Target, the activator of Hsp90 ATPase homolog 1-like protein from Bacteroidota: MERVKFTSEFICRASPNIVYQFLTDPACLTRWFCDEVDINDQTYTFVWEGSAEIAELIEDKEGVMVRFAWEDADDDDEYLEFSITKSPVTGETIVYVTDFADDDEVDDQRALWESQLQRMKAKMGG

Starting antibody Fv: VH: QVQLQQWGAGLLKPSETLSLTCAVYGGSISDATWSWIRQPPGKGLEWIGEISPTGNTRYNPSLKSRVTMSVDTSKNQFSLKVSSVTAADTAVYFCARSPFRRYQLQVWGKGTTVTVSS VL: QSVLTQPPSASGTPGQRVSISCSGSSSDFGKQKVWWYQQLPGTAPKLLIFNNKRRPSGVPDRFSGSKSGTSASLAISGLRSEDEADYYCAARDRSLKRYVFGTGTKVTVL

Predicted structure:
Amino acid sequence: MERVKFTSEFICRASPNIVYQFLTDPACLTRWFCDEVDINDQTYTFVWEGSAEIAELIEDKEGVMVRFAWEDADDDDEYLEFSITKSPVTGETIVYVTDFADDDEVDDQRALWESQLQRMKAKMGG
Amino acid sequence: QVQLQQWGAGLLKPSETLSLTCAVYGGSISDATWSWIRQPPGKGLEWIGEISPTGNTRYNPSLKSRVTMSVDTSKNQFSLKVSSVTAADTAVYFCARSPFRRYQLQVWGKGTTVTVSS
Amino acid sequence: QSVLTQPPSASGTPGQRVSISCSGSSSDFGKQKVWWYQQLPGTAPKLLIFNNKRRPSGVPDRFSGSKSGTSASLAISGLRSEDEADYYCAARDRSLKRYVFGTGTKVTVL
């Protein structure tokens, strides 16, 4: 099995600054991404169903990009990245999610991200 | 908090099809990976298989020819079928949930005892 | 086929430390995450340790996990009578696309 980097694209109407807020603010993150989150400096402790997962925010460009490095990553070079831009054609906000998975699990992980990001879109537009 | 409730026929004759259902409360069936695990009397845990949010299945190779798992999103349930049962299929059967992007079996059903008469 | 081997039993008196090993036969075990499950008599298993060493909410810190190379270990410090249970390690075998449980260890509190 090989670890593969993949990127998924999501389109929404919220501004890049609002999207950035939903990717970094604990009050926003708990509405779509996790059950609980605690932030101490650059260390994010996310909780799903009572199990904590720790990530470091290793890159942070306000309104543009955030990158998390999981403490328990399979490879020290892996990360979870969200990048934000505007479509040059439509002017809509585009969110790119870059993640890593085993090559035969990429489709499953895309489906999970699609579900999660649809929740985020609903909370930003709702 | 996610909770699982499972049920199905507890007594079978050889060659029948085992059918179990697991209902999901407090969460969406589409947001996780769902597993079935069994434990023969006095024996260890044996993973049967899992079904992903996209409907992809992975089965224990020793059981693969007889196992079918499915999801019913309208009922928020997933199910297990094991065909052509024998006494070796006598076990307690558990359903379980793995959270988003994780493989641990975080939430378990209470188990359903299935006995196949010899 | 991948196998996770555990000692069949371990025992201690209240207050002692008990360690349970989990050895993988797969060449990929060193890169795999290990999970530990506790099964009290007559109950479903419960997640005790995930990602080699992490404790879910509600699991006391006297339970600890570690992993080094091809071996993982669960330690129970300050052993209590309620710790008498079966303990299973688990890992995901990437080459066989399957979740594998260890052979199980019965812990007895003397």

The site spanned a strand-and-loop segment from Val47 to Ile54, acidic patches around Asp72 and Glu105, and a helix bearing Asp108, Leu112 and Trp113. Binder residues carry H: or L: for the heavy or light chain, target residues have no prefix, and numbering is sequential along each chain. All structures and binding effects were computed, so experiments might show otherwise.

The first design was H:p.Ser52Ala + H:p.Arg102Thr. The serine had hydrogen-bonded to Asp108, while the arginine had rested on Trp48 and paired with Glu53. The variant was predicted to bind more strongly than the start and became the incumbent, the base for further substitutions. H:Ala52 still lay against Asp108, and H:Thr102 only grazed Glu53. Added packing by H:Asn56 and H:Arg58 may have offset the lost polar bonds.

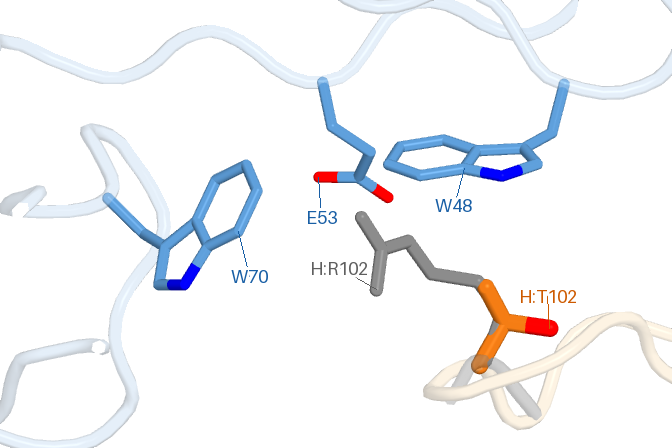
H:p.Arg102Thr near Trp48, Glu53 and Trp70, with the old side chain gray, the new one orange and target residues blue. Throughout, dashed lines are the polar contacts of just the one model drawn; only those that persist from model to model count as bonds in the text.

In H:p.Ser30Asp + L:p.Phe50Trp, the serine had brushed Leu112 and Ser115, and the phenylalanine had covered Ser51 and Ala52. Together the substitutions severely compromised modelled affinity. H:Asp30 made a backbone hydrogen bond to Ser115, and the tryptophan kept the same partners, but L:Ser57 lost its packing against Gly50. The larger ring may have displaced that loop.

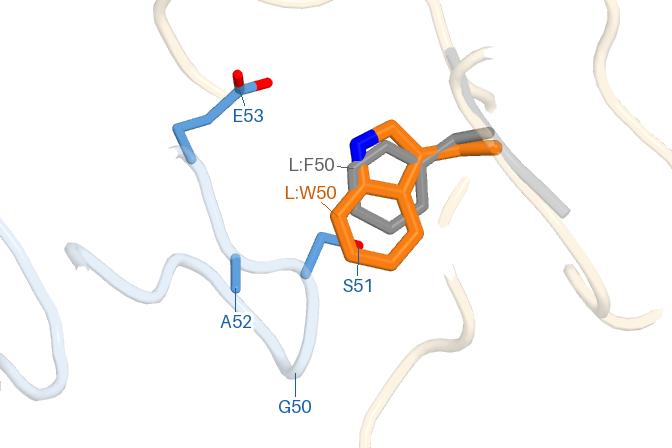
L:p.Phe50Trp beside Gly50, Ser51 and Ala52.

H:p.Arg97His + H:p.Pro99Asp changed two residues lying against Glu49, the arginine also forming a salt bridge. The variant was expected to bind more weakly than the incumbent. Histidine scarcely reached Glu49, and the aspartate sat near Glu53, where like charges probably repelled.

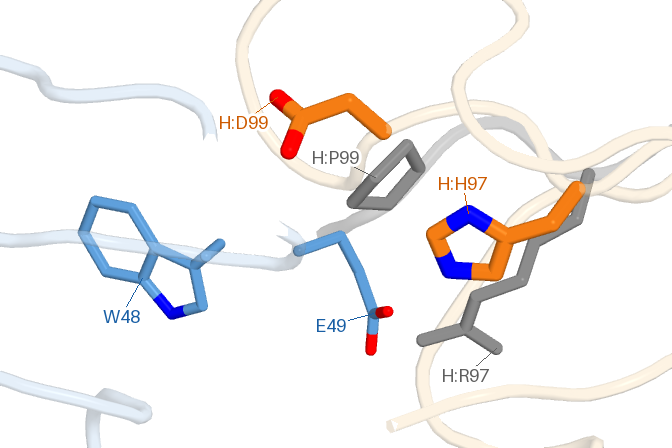
H:p.Arg97His + H:p.Pro99Asp with Trp48 and Glu49.

Next came H:p.Thr33Tyr + H:p.Tyr103Arg. The threonine had skimmed Leu112, and the old tyrosine had hydrogen-bonded to Glu105. Predicted binding was stronger, and both substitutions entered the incumbent. H:Tyr33 lay across Asp108 and Leu112 and hydrogen-bonded to Gln109, while H:Arg103 formed a salt bridge with Glu105. Better coverage of the helix and better charge matching could each have contributed.

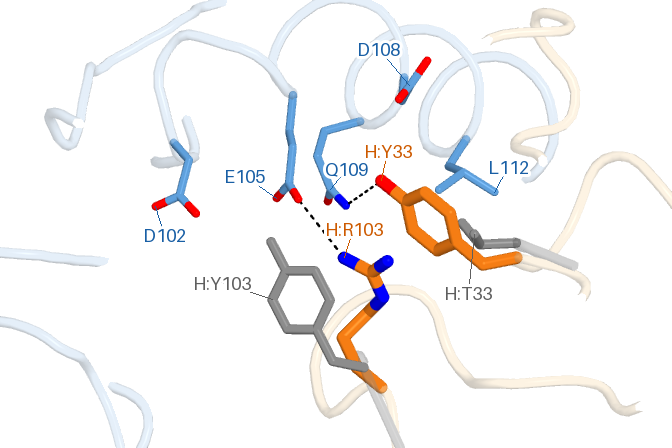
H:p.Thr33Tyr + H:p.Tyr103Arg with Glu105, Asp108, Gln109 and Leu112.

H:p.Arg97His + L:p.Arg92Val replaced arginines paired with Glu49 and Glu105, respectively. Introduced into the incumbent, they sharply reduced computed affinity. Histidine again made only marginal contact, and valine found no lasting partner. Removing two positive charges from an acidic interface was a plausible cause, along with the loss of neighboring bonds to Glu53 and Gln109.

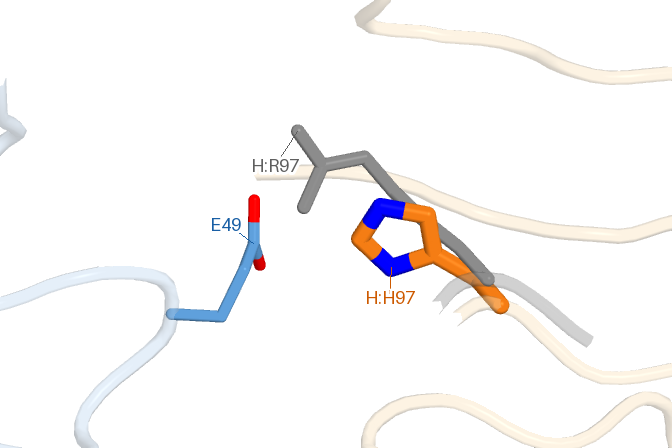
H:p.Arg97His beside Glu49.

In H:p.Asp31Gln + L:p.Pro56Ser, the aspartate had bonded to Ser115 and paired with Arg119, while the proline had grazed Gly50 and Ser51. The variant was expected to bind about as tightly as the incumbent, which stayed. Glutamine hydrogen-bonded to Gln116 and Arg119, apparently making up for the salt bridge, and serine remained as peripheral as proline.

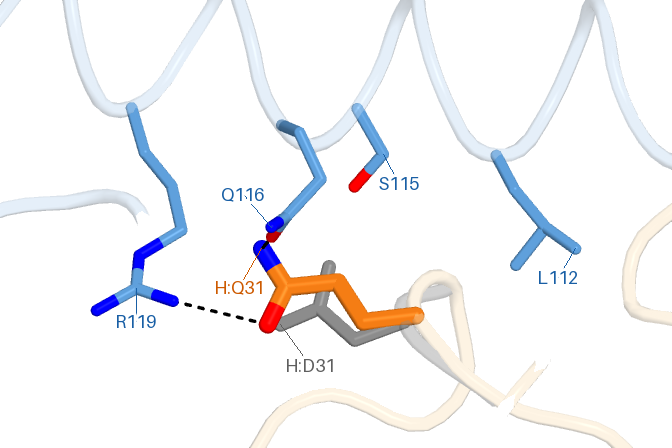
H:p.Asp31Gln near Ser115, Gln116 and Arg119.

H:p.Thr54Met + H:p.Asn56Arg altered two hydrogen-bond partners of Asp108. The prediction was weaker binding than the incumbent's. Methionine settled against Ala111, and arginine formed a salt bridge with Asp108. That carboxylate seemed better served by two short polar side chains than by one long, charged one.

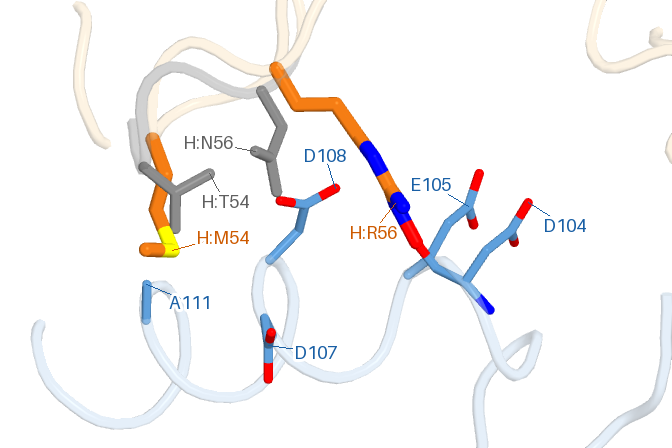
H:p.Thr54Met + H:p.Asn56Arg around Asp108 and Ala111.

H:p.Phe100Ile + L:p.Arg55Lys followed. The phenylalanine had nestled against Leu112 and Trp113, its backbone bonded to Gln109, whereas the arginine had hardly met Gly50. The pair greatly impaired modelled affinity. Isoleucine retained only Leu112, lysine had no stable contact, and H:Tyr33 lost its packing on the helix. The smaller, branched side chain probably could not fill the ring's place.

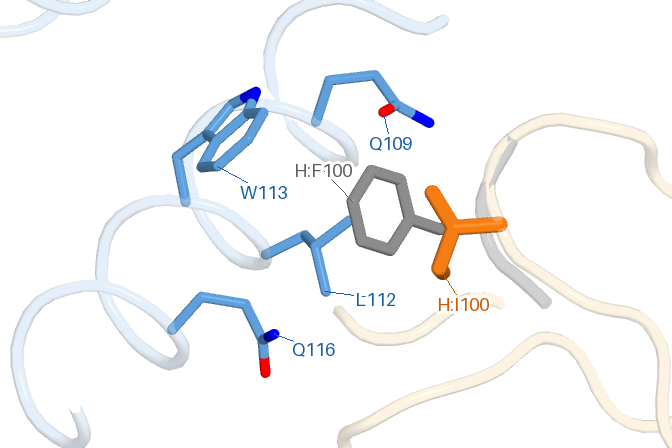
H:p.Phe100Ile with Gln109, Leu112 and Trp113.

In H:p.Ala32Ser + H:p.Asn56Gly, the alanine had lightly touched Leu112, and the asparagine had leaned on Asp108 and hydrogen-bonded to it. The variant was expected to bind more weakly than the incumbent. Serine remained marginal, and glycine offered no side chain to Asp108, which was the likelier source of the decline.

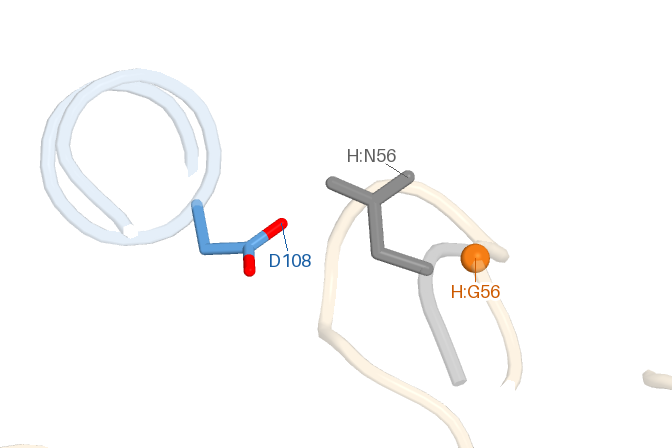
H:p.Asn56Gly beside Asp108.

H:p.Arg97Asn + H:p.Gln106Val replaced the arginine paired with Glu49 and a glutamine bonded to Ser51 and the Glu49 backbone. Predicted binding was on par with the incumbent, and neither substitution was kept. Asparagine scarcely reached Glu49, but valine packed against it, and H:Pro99 met Trp48. Either the polar bonds mattered little or nonpolar contact compensated. This suggested that the accompanying substitutions had contributed to both setbacks involving H:His97.

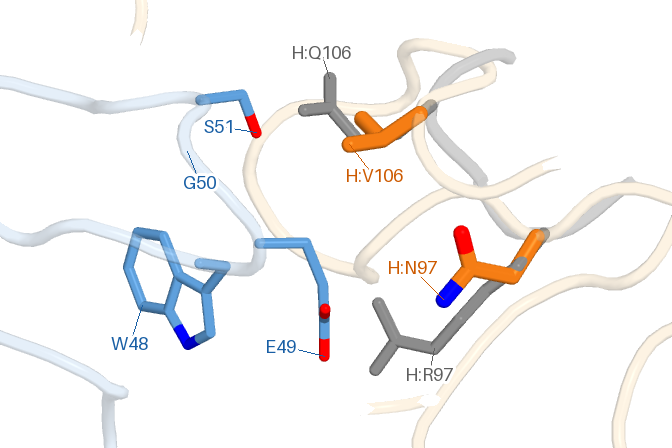
H:p.Arg97Asn + H:p.Gln106Val with Trp48, Glu49 and Ser51.

In H:p.Thr102Ala + L:p.Arg54Ala, the threonine had by then been hydrogen-bonding to Glu53, and the arginine had touched Ile54 and paired with Glu71. Computed affinity was roughly conserved, and the incumbent stood. H:Ala102 only brushed Glu53, and L:Ala54 held no steady contact, so the original interactions appeared dispensable.

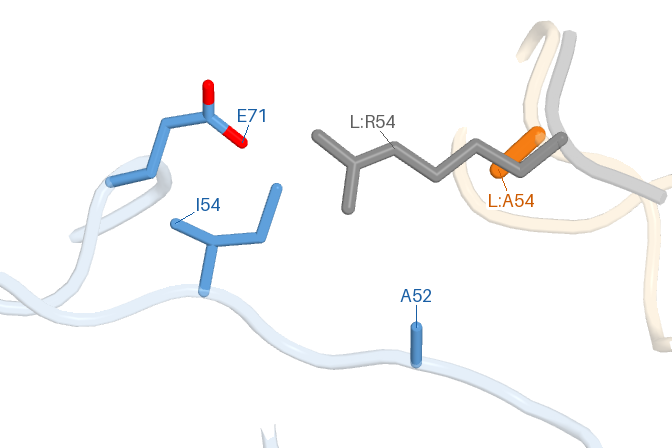
L:p.Arg54Ala near Ala52, Ile54 and Glu71.

H:p.Thr54Glu + H:p.Phe100Leu changed a hydrogen-bond partner of Asp108 and the ring against Leu112 and Trp113. The variant was expected to bind far more weakly than the incumbent. Glutamate pressed a negative charge against Asp108. Leucine, like isoleucine, kept Leu112 but lost Trp113 and Gln109, and the H:Tyr33 packing disappeared again. Repulsion and poorer fit probably both counted.

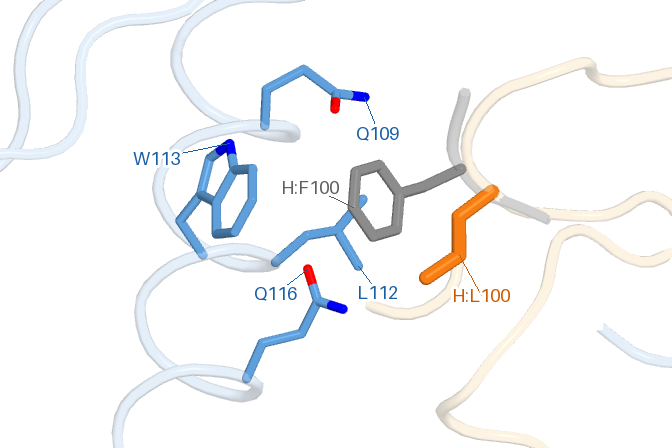
H:p.Phe100Leu with Gln109, Leu112 and Trp113.

L:p.Gly30Glu + L:p.Lys33Tyr involved a glycine with no regular partner and a lysine at the edge of Asp72. The variant was predicted to bind more strongly and became the incumbent. Tyrosine packed against Asp72, while glutamate made no lasting contact. Elsewhere, H:Arg97 released Glu49 and the H:Val2 backbone bonded to it. The ring's broader surface may have helped, though an indirect effect of the glutamate remained possible.

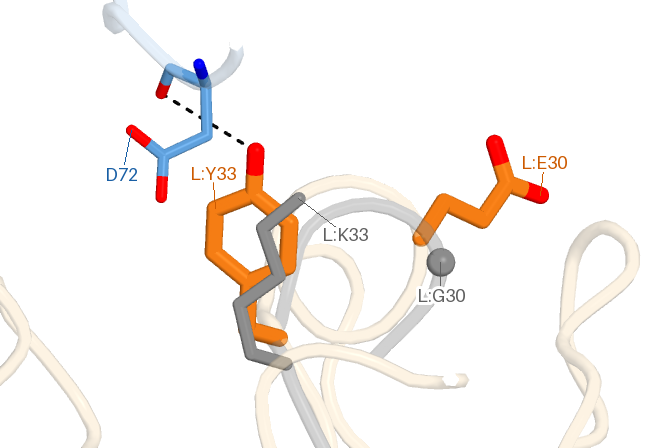
L:p.Gly30Glu + L:p.Lys33Tyr with Asp72.

In H:p.Arg58Gln + L:p.Arg94Ser, the first arginine had held Asp104, and the second had rested on Met1 and bridged Asp74 and Asp102. The substitutions cut modelled affinity steeply. Glutamine lost steady contact, and serine only skimmed Met1 and Asp102. The missing salt bridges presumably outweighed any relief of repulsion near the target's Arg3.

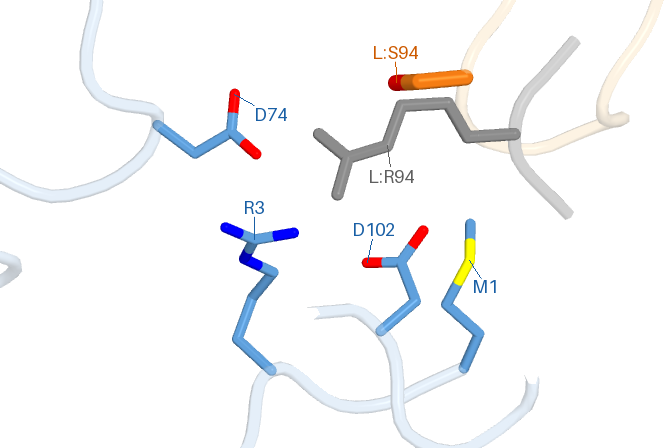
L:p.Arg94Ser among Met1, Arg3, Asp74 and Asp102.

H:p.Ala32Gly + H:p.Arg103Tyr changed an alanine grazing Leu112 and returned the arginine paired with Glu105 to tyrosine. The variant was expected to bind much more weakly than the incumbent. Glycine still grazed Leu112, tyrosine offered Glu105 a hydrogen bond in place of the salt bridge, and H:Tyr33 lost its helix packing. Lost charge, a looser loop beside H:Tyr33, or both could have been responsible.

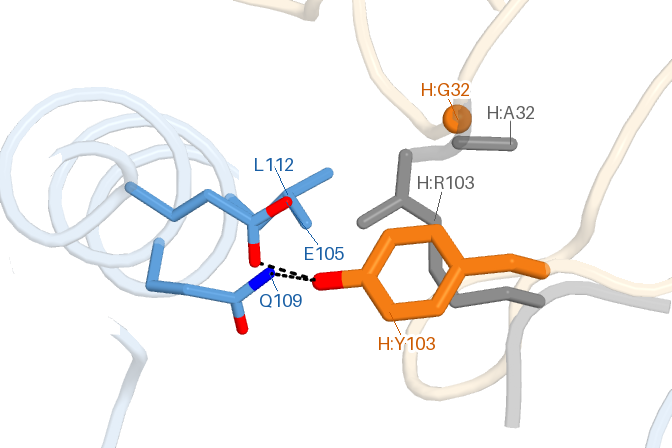
H:p.Ala32Gly + H:p.Arg103Tyr with Glu105, Gln109 and Leu112.

The best design overall, predicted to bind far more strongly than the start, carried H:p.Thr33Tyr + H:p.Ser52Ala + H:p.Arg102Thr + H:p.Tyr103Arg + L:p.Gly30Glu + L:p.Lys33Tyr. Its interface was modelled with confidence.

Final sequence: VH: QVQLQQWGAGLLKPSETLSLTCAVYGGSISDAYWSWIRQPPGKGLEWIGEIAPTGNTRYNPSLKSRVTMSVDTSKNQFSLKVSSVTAADTAVYFCARSPFRTRQLQVWGKGTTVTVSS VL: QSVLTQPPSASGTPGQRVSISCSGSSSDFEKQYVWWYQQLPGTAPKLLIFNNKRRPSGVPDRFSGSKSGTSASLAISGLRSEDEADYYCAARDRSLKRYVFGTGTKVTVL

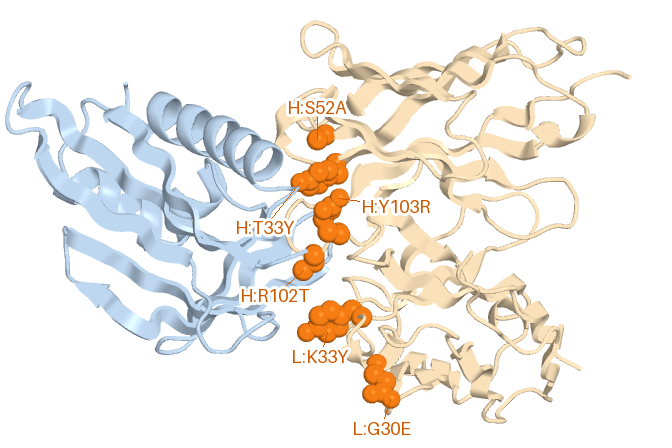
The final complex, with the target pale blue, the binder pale orange and side chains that differ from the start as orange spheres.

Overall, the predictions favored aromatic rings on the helix and positive charge facing the acidic patch from Asp102 to Glu105. Substitutions came in pairs, so individual roles remained inferences. The preferred rings were H:Phe100 against Leu112 and Trp113, H:Tyr33 across Asp108 and Leu112 and, away from the helix, L:Tyr33 on Asp72. The charges came from H:Arg58, H:Arg103, L:Arg92 and L:Arg94. At Asp108, the models preferred the short hydrogen-bond donors H:Thr54 and H:Asn56, with H:Ala52 alongside. A small residue sufficed at H:102, and H:Asp31, H:Arg97, H:Gln106 and L:Arg54 each tolerated a replacement.

The predictions disfavored designs that put an aliphatic residue at H:100, a bulkier ring at L:50 or an acidic side chain near Glu53 or Asp108, and those that gave up the short donors to Asp108 or the arginines facing that acidic patch.